# Mutations in an antibody Fv designed against CutA

The target is the divalent-cation tolerance protein CutA from Archaeoglobus fulgidus.

Target sequence: MHNFIYITAPSLEEAERIAKRLLEKKLAACVNIFPIKSFFWWEGKIEAATEFAMIVKTRSEKFAEVRDEVKAMHSYTTPCICAIPIERGLKEFLDWIDETVE

Starting Fv, numbered sequentially along each chain: VH: EVQLVQSGAEVKKPGASVKVSCKASGYTSTSDKTHWVRQAPGQGLEWIGGILPVFDMTYYRRKFQGRVTMTADTSTSTVYMELSSLRSEDTAVYYCARDSYIEGKNTDVMVYWGQGTLVTVSS VL: DVQVTQSPSSLSASVGDRVTITCRSSQSHPGPKRKIFISWYLHKPGKAPQLLIYDTSKRASGVPDRFSGSGSGTDFTLTISSLQPEDFATYYCLQDYNNQSTFGQGTKVEIK

All structures and outcomes here are computed, and none is measured.

## The CDR-H2, CDR-H3 and CDR-L1 loops

Trial 1 tests VH V54Y/I102N/N106E with VL P30V; predicted binding is diminished. Neither this variant nor the starting design can be placed reliably on the target, so no contact explains the decline.

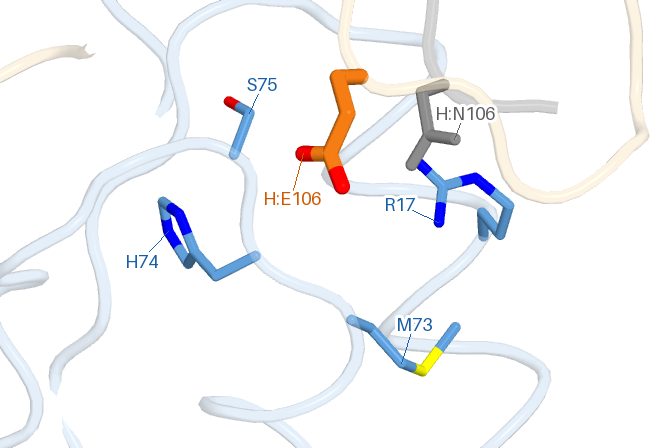
VH N106E, with the old side chain gray, the new one orange, and target Arg17, Met73, His74 and Ser75 blue. Dashes in these pictures mark polar contacts in a single prediction; the text goes by what most predictions agree on, which may be fewer bonds.

Given VH K105A with VL H29S in trial 2, predicted binding is probably weaker. Both side chains shrink and a positive charge is removed, but the binding mode stays unresolved.

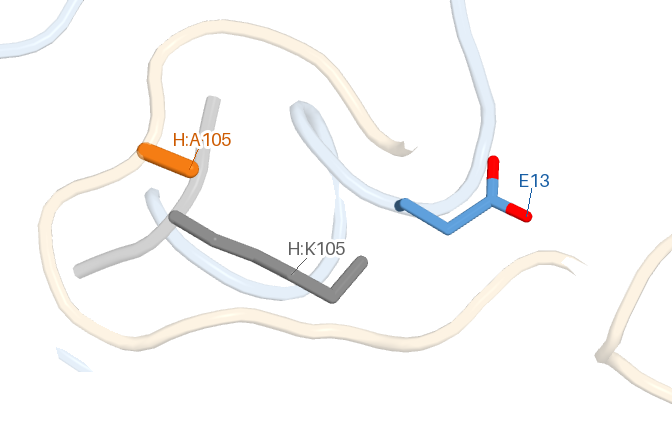
VH K105A with target Glu13.

In the VH F55L variant of trial 3, the modelled hold on the target is weaker. Leucine keeps this CDR-H2 position hydrophobic, which suggests that the size or shape of the ring matters, although there is no dependable pose to confirm it.

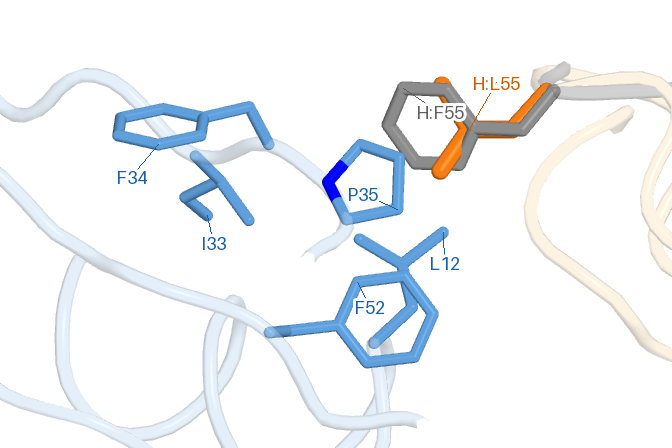
VH F55L with target Leu12, Ile33, Phe34, Pro35 and Phe52.

In trial 4, the predicted effect of VH F55I/G104D/N106D with VL P30N on binding is negative. The ring at VH 55 is again removed, and CDR-H3 gains acidic groups. Placement remains uncertain and the causes cannot be separated. The starting design is retained.

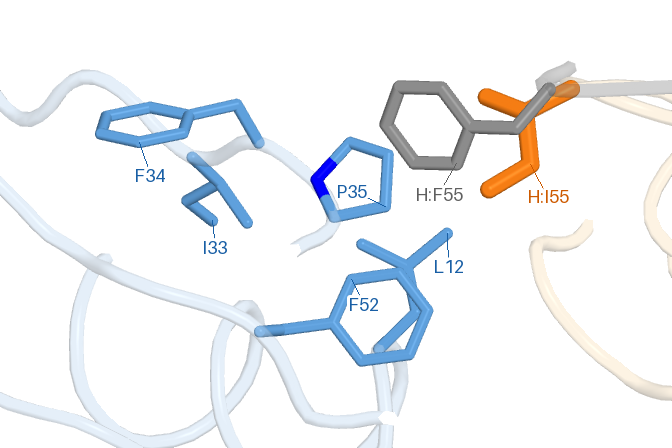
VH F55I with target Leu12, Ile33, Phe34, Pro35 and Phe52.

In trial 5, VH N106K is predicted to make the binder superior to the starting design. A credible pose emerges, with VH Lys106 of CDR-H3 resting against target Glu13. A long, positive side chain may suit this acidic spot on the helix, though no salt bridge is seen. That reading fits the poorer variants carrying glutamate or aspartate here, but those contain other mutations too. VH N106K is carried forward.

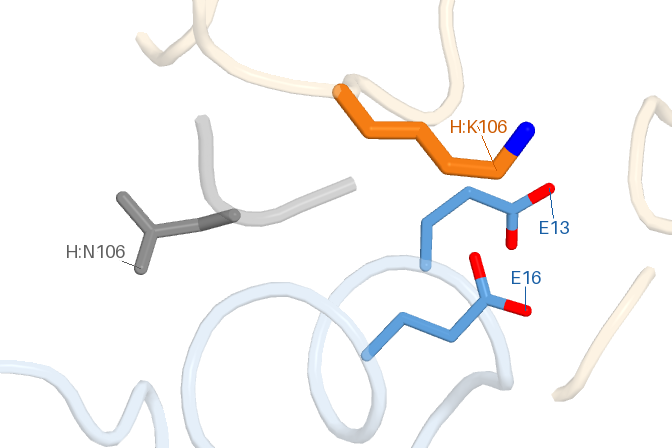
VH N106K with target Glu13 and Glu16, the old binder superposed on the new pose.

## The VL loops and the surface around target Phe40 and Tyr76

Trial 6 tests VL K33R/K35Q; predicted binding is enhanced. VL Lys33 lies against target Tyr76, and arginine keeps that contact while reaching target Phe40 and forming a salt bridge with Glu51. Its flat, charged guanidinium group plausibly suits this mix of aromatic and acidic residues. At VL 35, a lysine that grazes target Ser75 becomes a glutamine seated against Thr77. VH Lys106 also leaves target Glu13 to hydrogen-bond with the Met73 and His74 backbone, while VL Phe37 loses target Ser75. Neither mutation is tested alone, and both are kept.

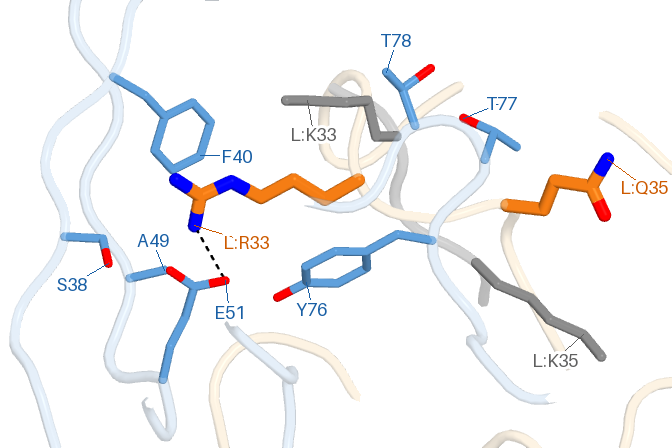
VL K33R/K35Q with target residues including Phe40, Glu51, Tyr76 and Thr77.

Given VL G31P/R34Q in trial 7, binding is expected to be diminished. Proline meets target Phe40 and Trp42, where glycine only brushes Trp42, and glutamine preserves the contact with target Tyr76. However, VL Pro32 loses its backbone hydrogen bond to target Thr77, and VL Arg33 loses target Phe40 and the Glu51 salt bridge. These neighbouring losses may outweigh the added packing.

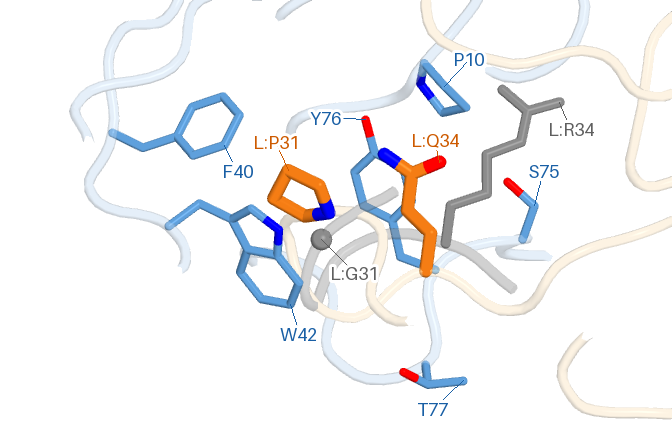
VL G31P/R34Q with target residues including Phe40, Trp42, Tyr76 and Thr77.

In trial 8, with VH M110F and VL R34Q, the modelled hold on the target is about unchanged. Neither residue at VH 110 engages the target consistently, and VL Gln34 lies against target Tyr76 as arginine does. This points tentatively to VL G31P as the liability in trial 7. The trial 6 design remains the best so far.

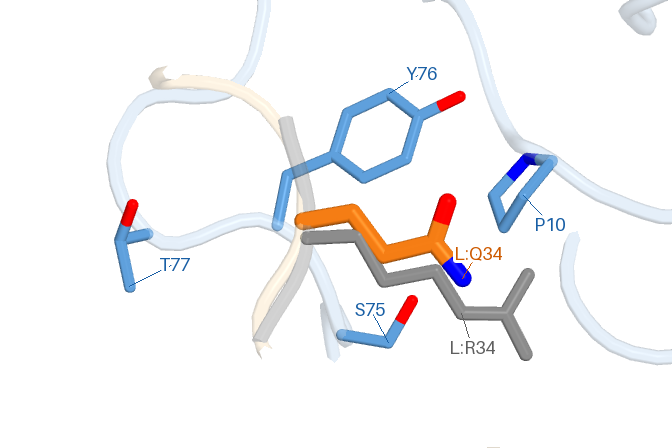
VL R34Q with target Pro10, Ser75, Tyr76 and Thr77.

In trial 9, the computed effect of VL G31V/N98Y on binding is negative. Beforehand, VL Gly31 skims target Trp42, while VL Asn98 in CDR-L3 touches target Ala49 and hydrogen-bonds to the Thr50 backbone. Afterwards, the Fv has no reliable placement. Tyrosine may be too bulky for that short polar contact, or valine may restrict CDR-L1.

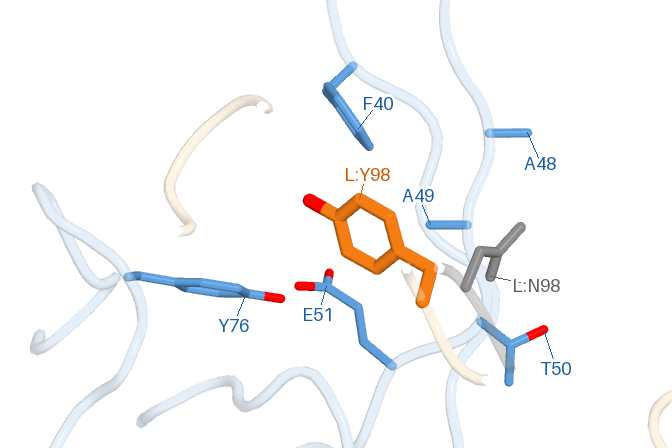
VL N98Y with target residues including Ala48, Ala49, Thr50 and Glu51.

## CDR-H3 and the target helix bearing Glu13 and Arg17

In trial 10, VH S29F/S100G/E103P/K105Q is predicted to make the binder far superior to the best design so far. VH Lys105 forms a salt bridge with target Glu13 but also sits near the positive Arg17. Glutamine gives up that bridge and a backbone hydrogen bond to Arg17, and lies against the arginine without repulsion.

The other positions contribute little direct contact. VH Phe29 just reaches target Lys20, which serine does not, VH 100 stays off the target, and VH Pro103 drops a marginal contact with target Arg21. Glycine and proline may instead reshape CDR-H3. Target Glu13 gains a backbone hydrogen bond with VH Lys33 and contact with VH Asp99, although the like-charged VH Asp32 also draws near. VH Lys106 loses its bonds to target Met73 and His74, and VL Arg33 leaves target Phe40. No single mutation can be credited, and all four are carried forward.

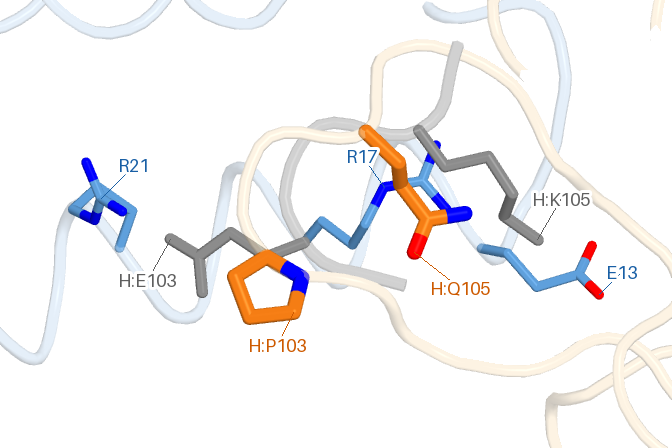
VH E103P/K105Q with target Glu13, Arg17 and Arg21.

Trial 11 tests VH Q105A/K106T with VL H29S/G31P; predicted binding is roughly preserved. VH Thr106 matches lysine's backbone hydrogen bond to target Arg17 and its contact with Ser75, so the charge appears dispensable in this setting. VH Ala105 and VL Ser29 largely withdraw from target Arg17 and Trp42, respectively. VL Pro31 and Gln27 settle against that tryptophan, perhaps compensating. The mutations are not kept.

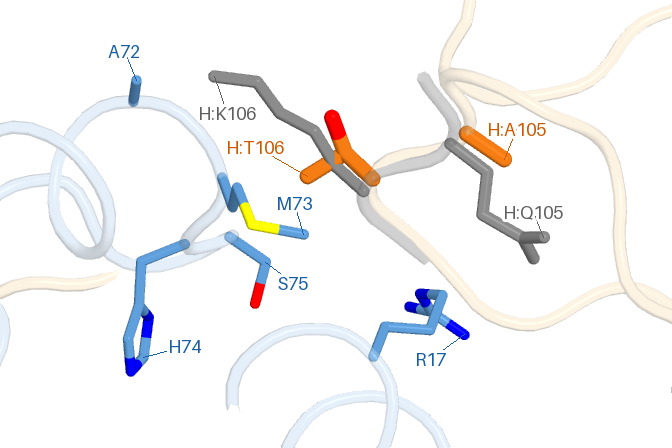
VH Q105A/K106T with target Arg17, Ala72, Met73, His74 and Ser75.

## CDR-L1, target Trp42 and the Thr77 loop

Given VL P32F in trial 12, binding is expected to be essentially unaltered. Proline contacts target Phe40 and Trp42, whereas phenylalanine contacts only Trp42. VL His29 moves from that tryptophan to target Glu47, and VL Pro30 takes its place. The loop seems to redistribute its packing without net benefit, and proline is retained.

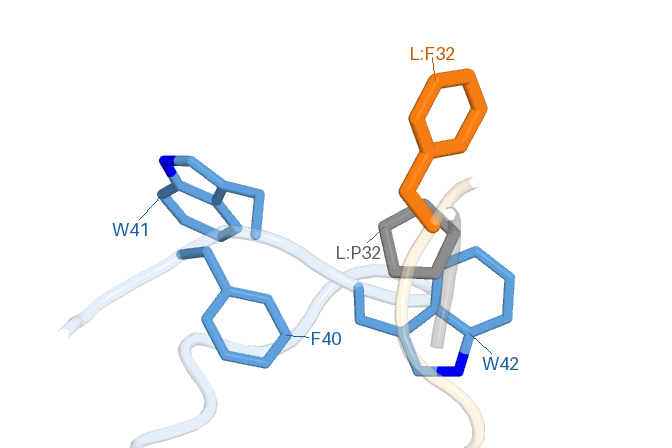
VL P32F with target Phe40, Trp41 and Trp42.

In trial 13, with VH K33A/Q105A and VL H29D/Q35K, the modelled hold on the target is far weaker. VH Ala105 loses most of glutamine's contact with target Arg17, but that mutation is tolerated in trial 11. VH Ala33 keeps the backbone hydrogen bond to target Glu13, VL Asp29 stays on target Trp42 and adds a backbone hydrogen bond, and VL Lys35 stays on target Thr77. The contacts do not explain so large a decline, though the altered charges may contribute.

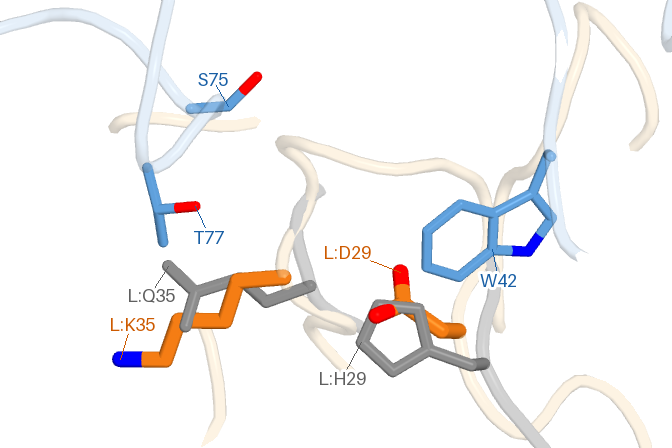
VL H29D/Q35K with target Trp42, Ser75 and Thr77.

In trial 14, the predicted effect of VH D99K with VL G31F/R34W/Q35Y on binding is strongly negative. VH Asp99 lies against the like-charged target Glu13, so lysine looks suitable, yet the variant has no well-defined pose. In the best design so far, VL Arg34 now supplies the salt bridge to target Glu51 and hydrogen-bonds to Tyr76, while VL Gln35 meets target Thr77 and VL Gly31 skims target Trp42. Tryptophan cannot form that bridge, and the added rings may crowd CDR-L1. The charge reversal cannot be judged separately.

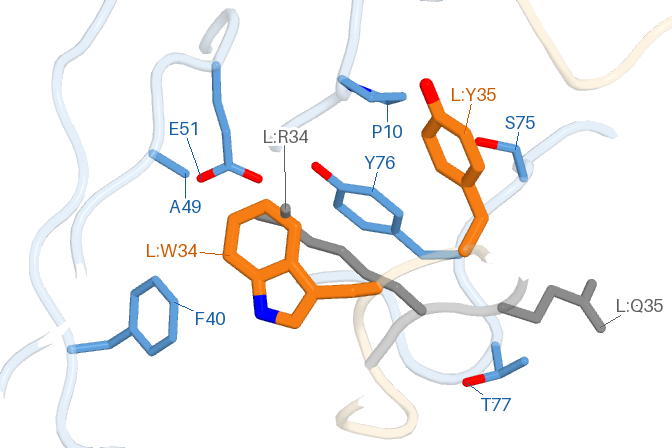
VL R34W/Q35Y with target residues including Phe40, Glu51, Tyr76 and Thr77.

In trial 15, VH T107G with VL G31P/P32F/R33K is predicted to make the binder inferior to the best design so far. VL Arg33 bonds through its backbone to target Thr77 and rests on Thr78, whereas lysine turns to target Phe40, Glu51 and Tyr76. VL Pro31 takes up backbone bonds with target Thr77 and Thr78 and contacts Trp42, which VL Phe32 and His29 no longer reach. VH 107 remains peripheral, but VH Ser31 and Asp108 lose packing against target Leu12 and Glu13, respectively. The rearrangement may cost more than its new bonds return.

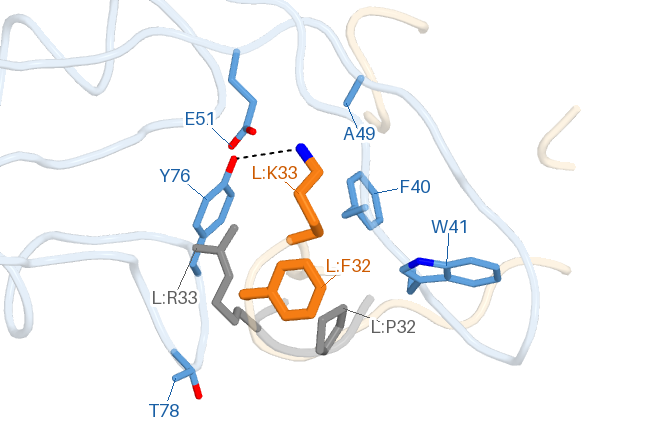
VL P32F/R33K with target residues including Phe40, Glu51, Tyr76 and Thr78, the old binder superposed on the new pose.

## CDR-H1, CDR-H2 and the surface around target Leu12

Trial 16 tests VH K33S; predicted binding is diminished. A side-chain hydrogen bond to target Glu13 replaces the backbone one. Nearby, VH Ser31 also bonds to Glu13, giving up its contact with target Leu12 and its hydrogen bond to Glu16. This shift in CDR-H1, or the loss of positive charge beside an acidic surface, may account for the result.

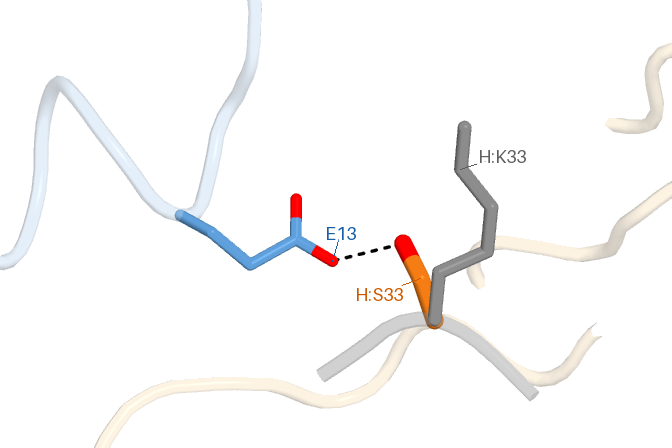
VH K33S with target Glu13.

Given VH L52V/V54L with VL H29I/R33I in trial 17, binding is expected to be diminished. VH Leu52 sits against target Leu12 and Phe52, while the shorter valine scarcely reaches Leu12. VH Leu54 improves on valine's contact with target Leu12, but VH Phe55 loses target Phe52 and VH Met57 loses target Pro35. VL Ile29 trades packing against target Trp42 for a backbone hydrogen bond, and VL Ile33 keeps target Thr78 but only part of the bonding to Thr77. Looser hydrophobic packing is a plausible cause.

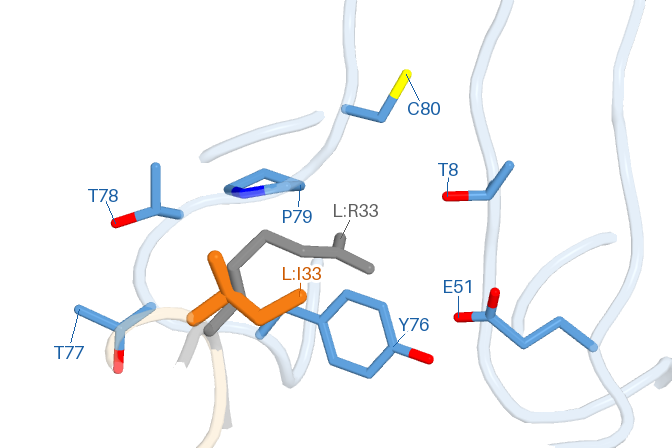
VL R33I with target residues including Glu51, Tyr76, Thr77 and Thr78.

## The interface as a whole

The best design overall is that of trial 10, carrying VH S29F/S100G/E103P/K105Q/N106K and VL K33R/K35Q. It is predicted to bind far better than the start, with moderate confidence in its interface.

Final Fv: VH: EVQLVQSGAEVKKPGASVKVSCKASGYTFTSDKTHWVRQAPGQGLEWIGGILPVFDMTYYRRKFQGRVTMTADTSTSTVYMELSSLRSEDTAVYYCARDGYIPGQKTDVMVYWGQGTLVTVSS VL: DVQVTQSPSSLSASVGDRVTITCRSSQSHPGPRRQIFISWYLHKPGKAPQLLIYDTSKRASGVPDRFSGSGSGTDFTLTISSLQPEDFATYYCLQDYNNQSTFGQGTKVEIK

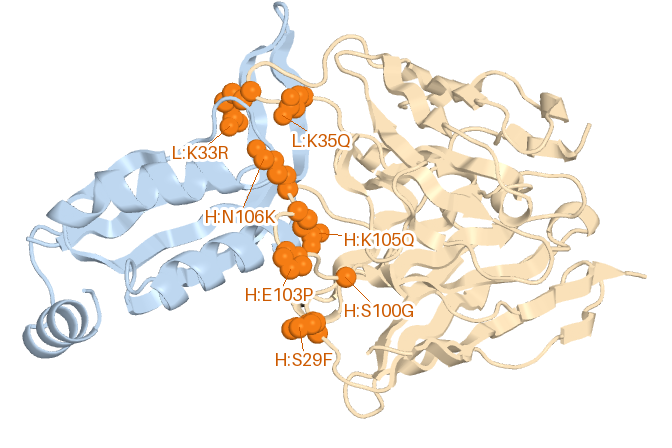
The final complex, with the target pale blue, the binder pale orange and side chains that differ from the start as orange spheres.

In VH, the predictions favor large hydrophobic side chains, Leu52, Phe55 and Met57, over target Leu12, Pro35 and Phe52. Along the target helix they favor polar partners: VH Ser31 for Glu16, VH Lys33 beside Glu13, and, around Arg17, the neutral VH Tyr101 and Gln105 with the salt-bridging VH Asp108. Lysine at VH 106 helps on its own, though threonine is later tolerated in combination.

In VL, they favor His29 and Pro32 against the target's Trp42 and Phe40 patch, and the long, polar Arg33, Arg34 and Gln35 against target Glu51 and the Tyr76 to Thr78 loop. The small amides of VL Asn98 and Asn99 bond to the target Thr50 backbone.

The predictions disfavor VH F55L and VH K33S individually. Less certainly, since the evidence comes from combinations, they argue against acidic residues at VH 106, a shorter side chain at VH 52, and bulky rings at VL 31, 34, 35 or 98. They favor preserving each loop's existing contacts over adding one that displaces its neighbours.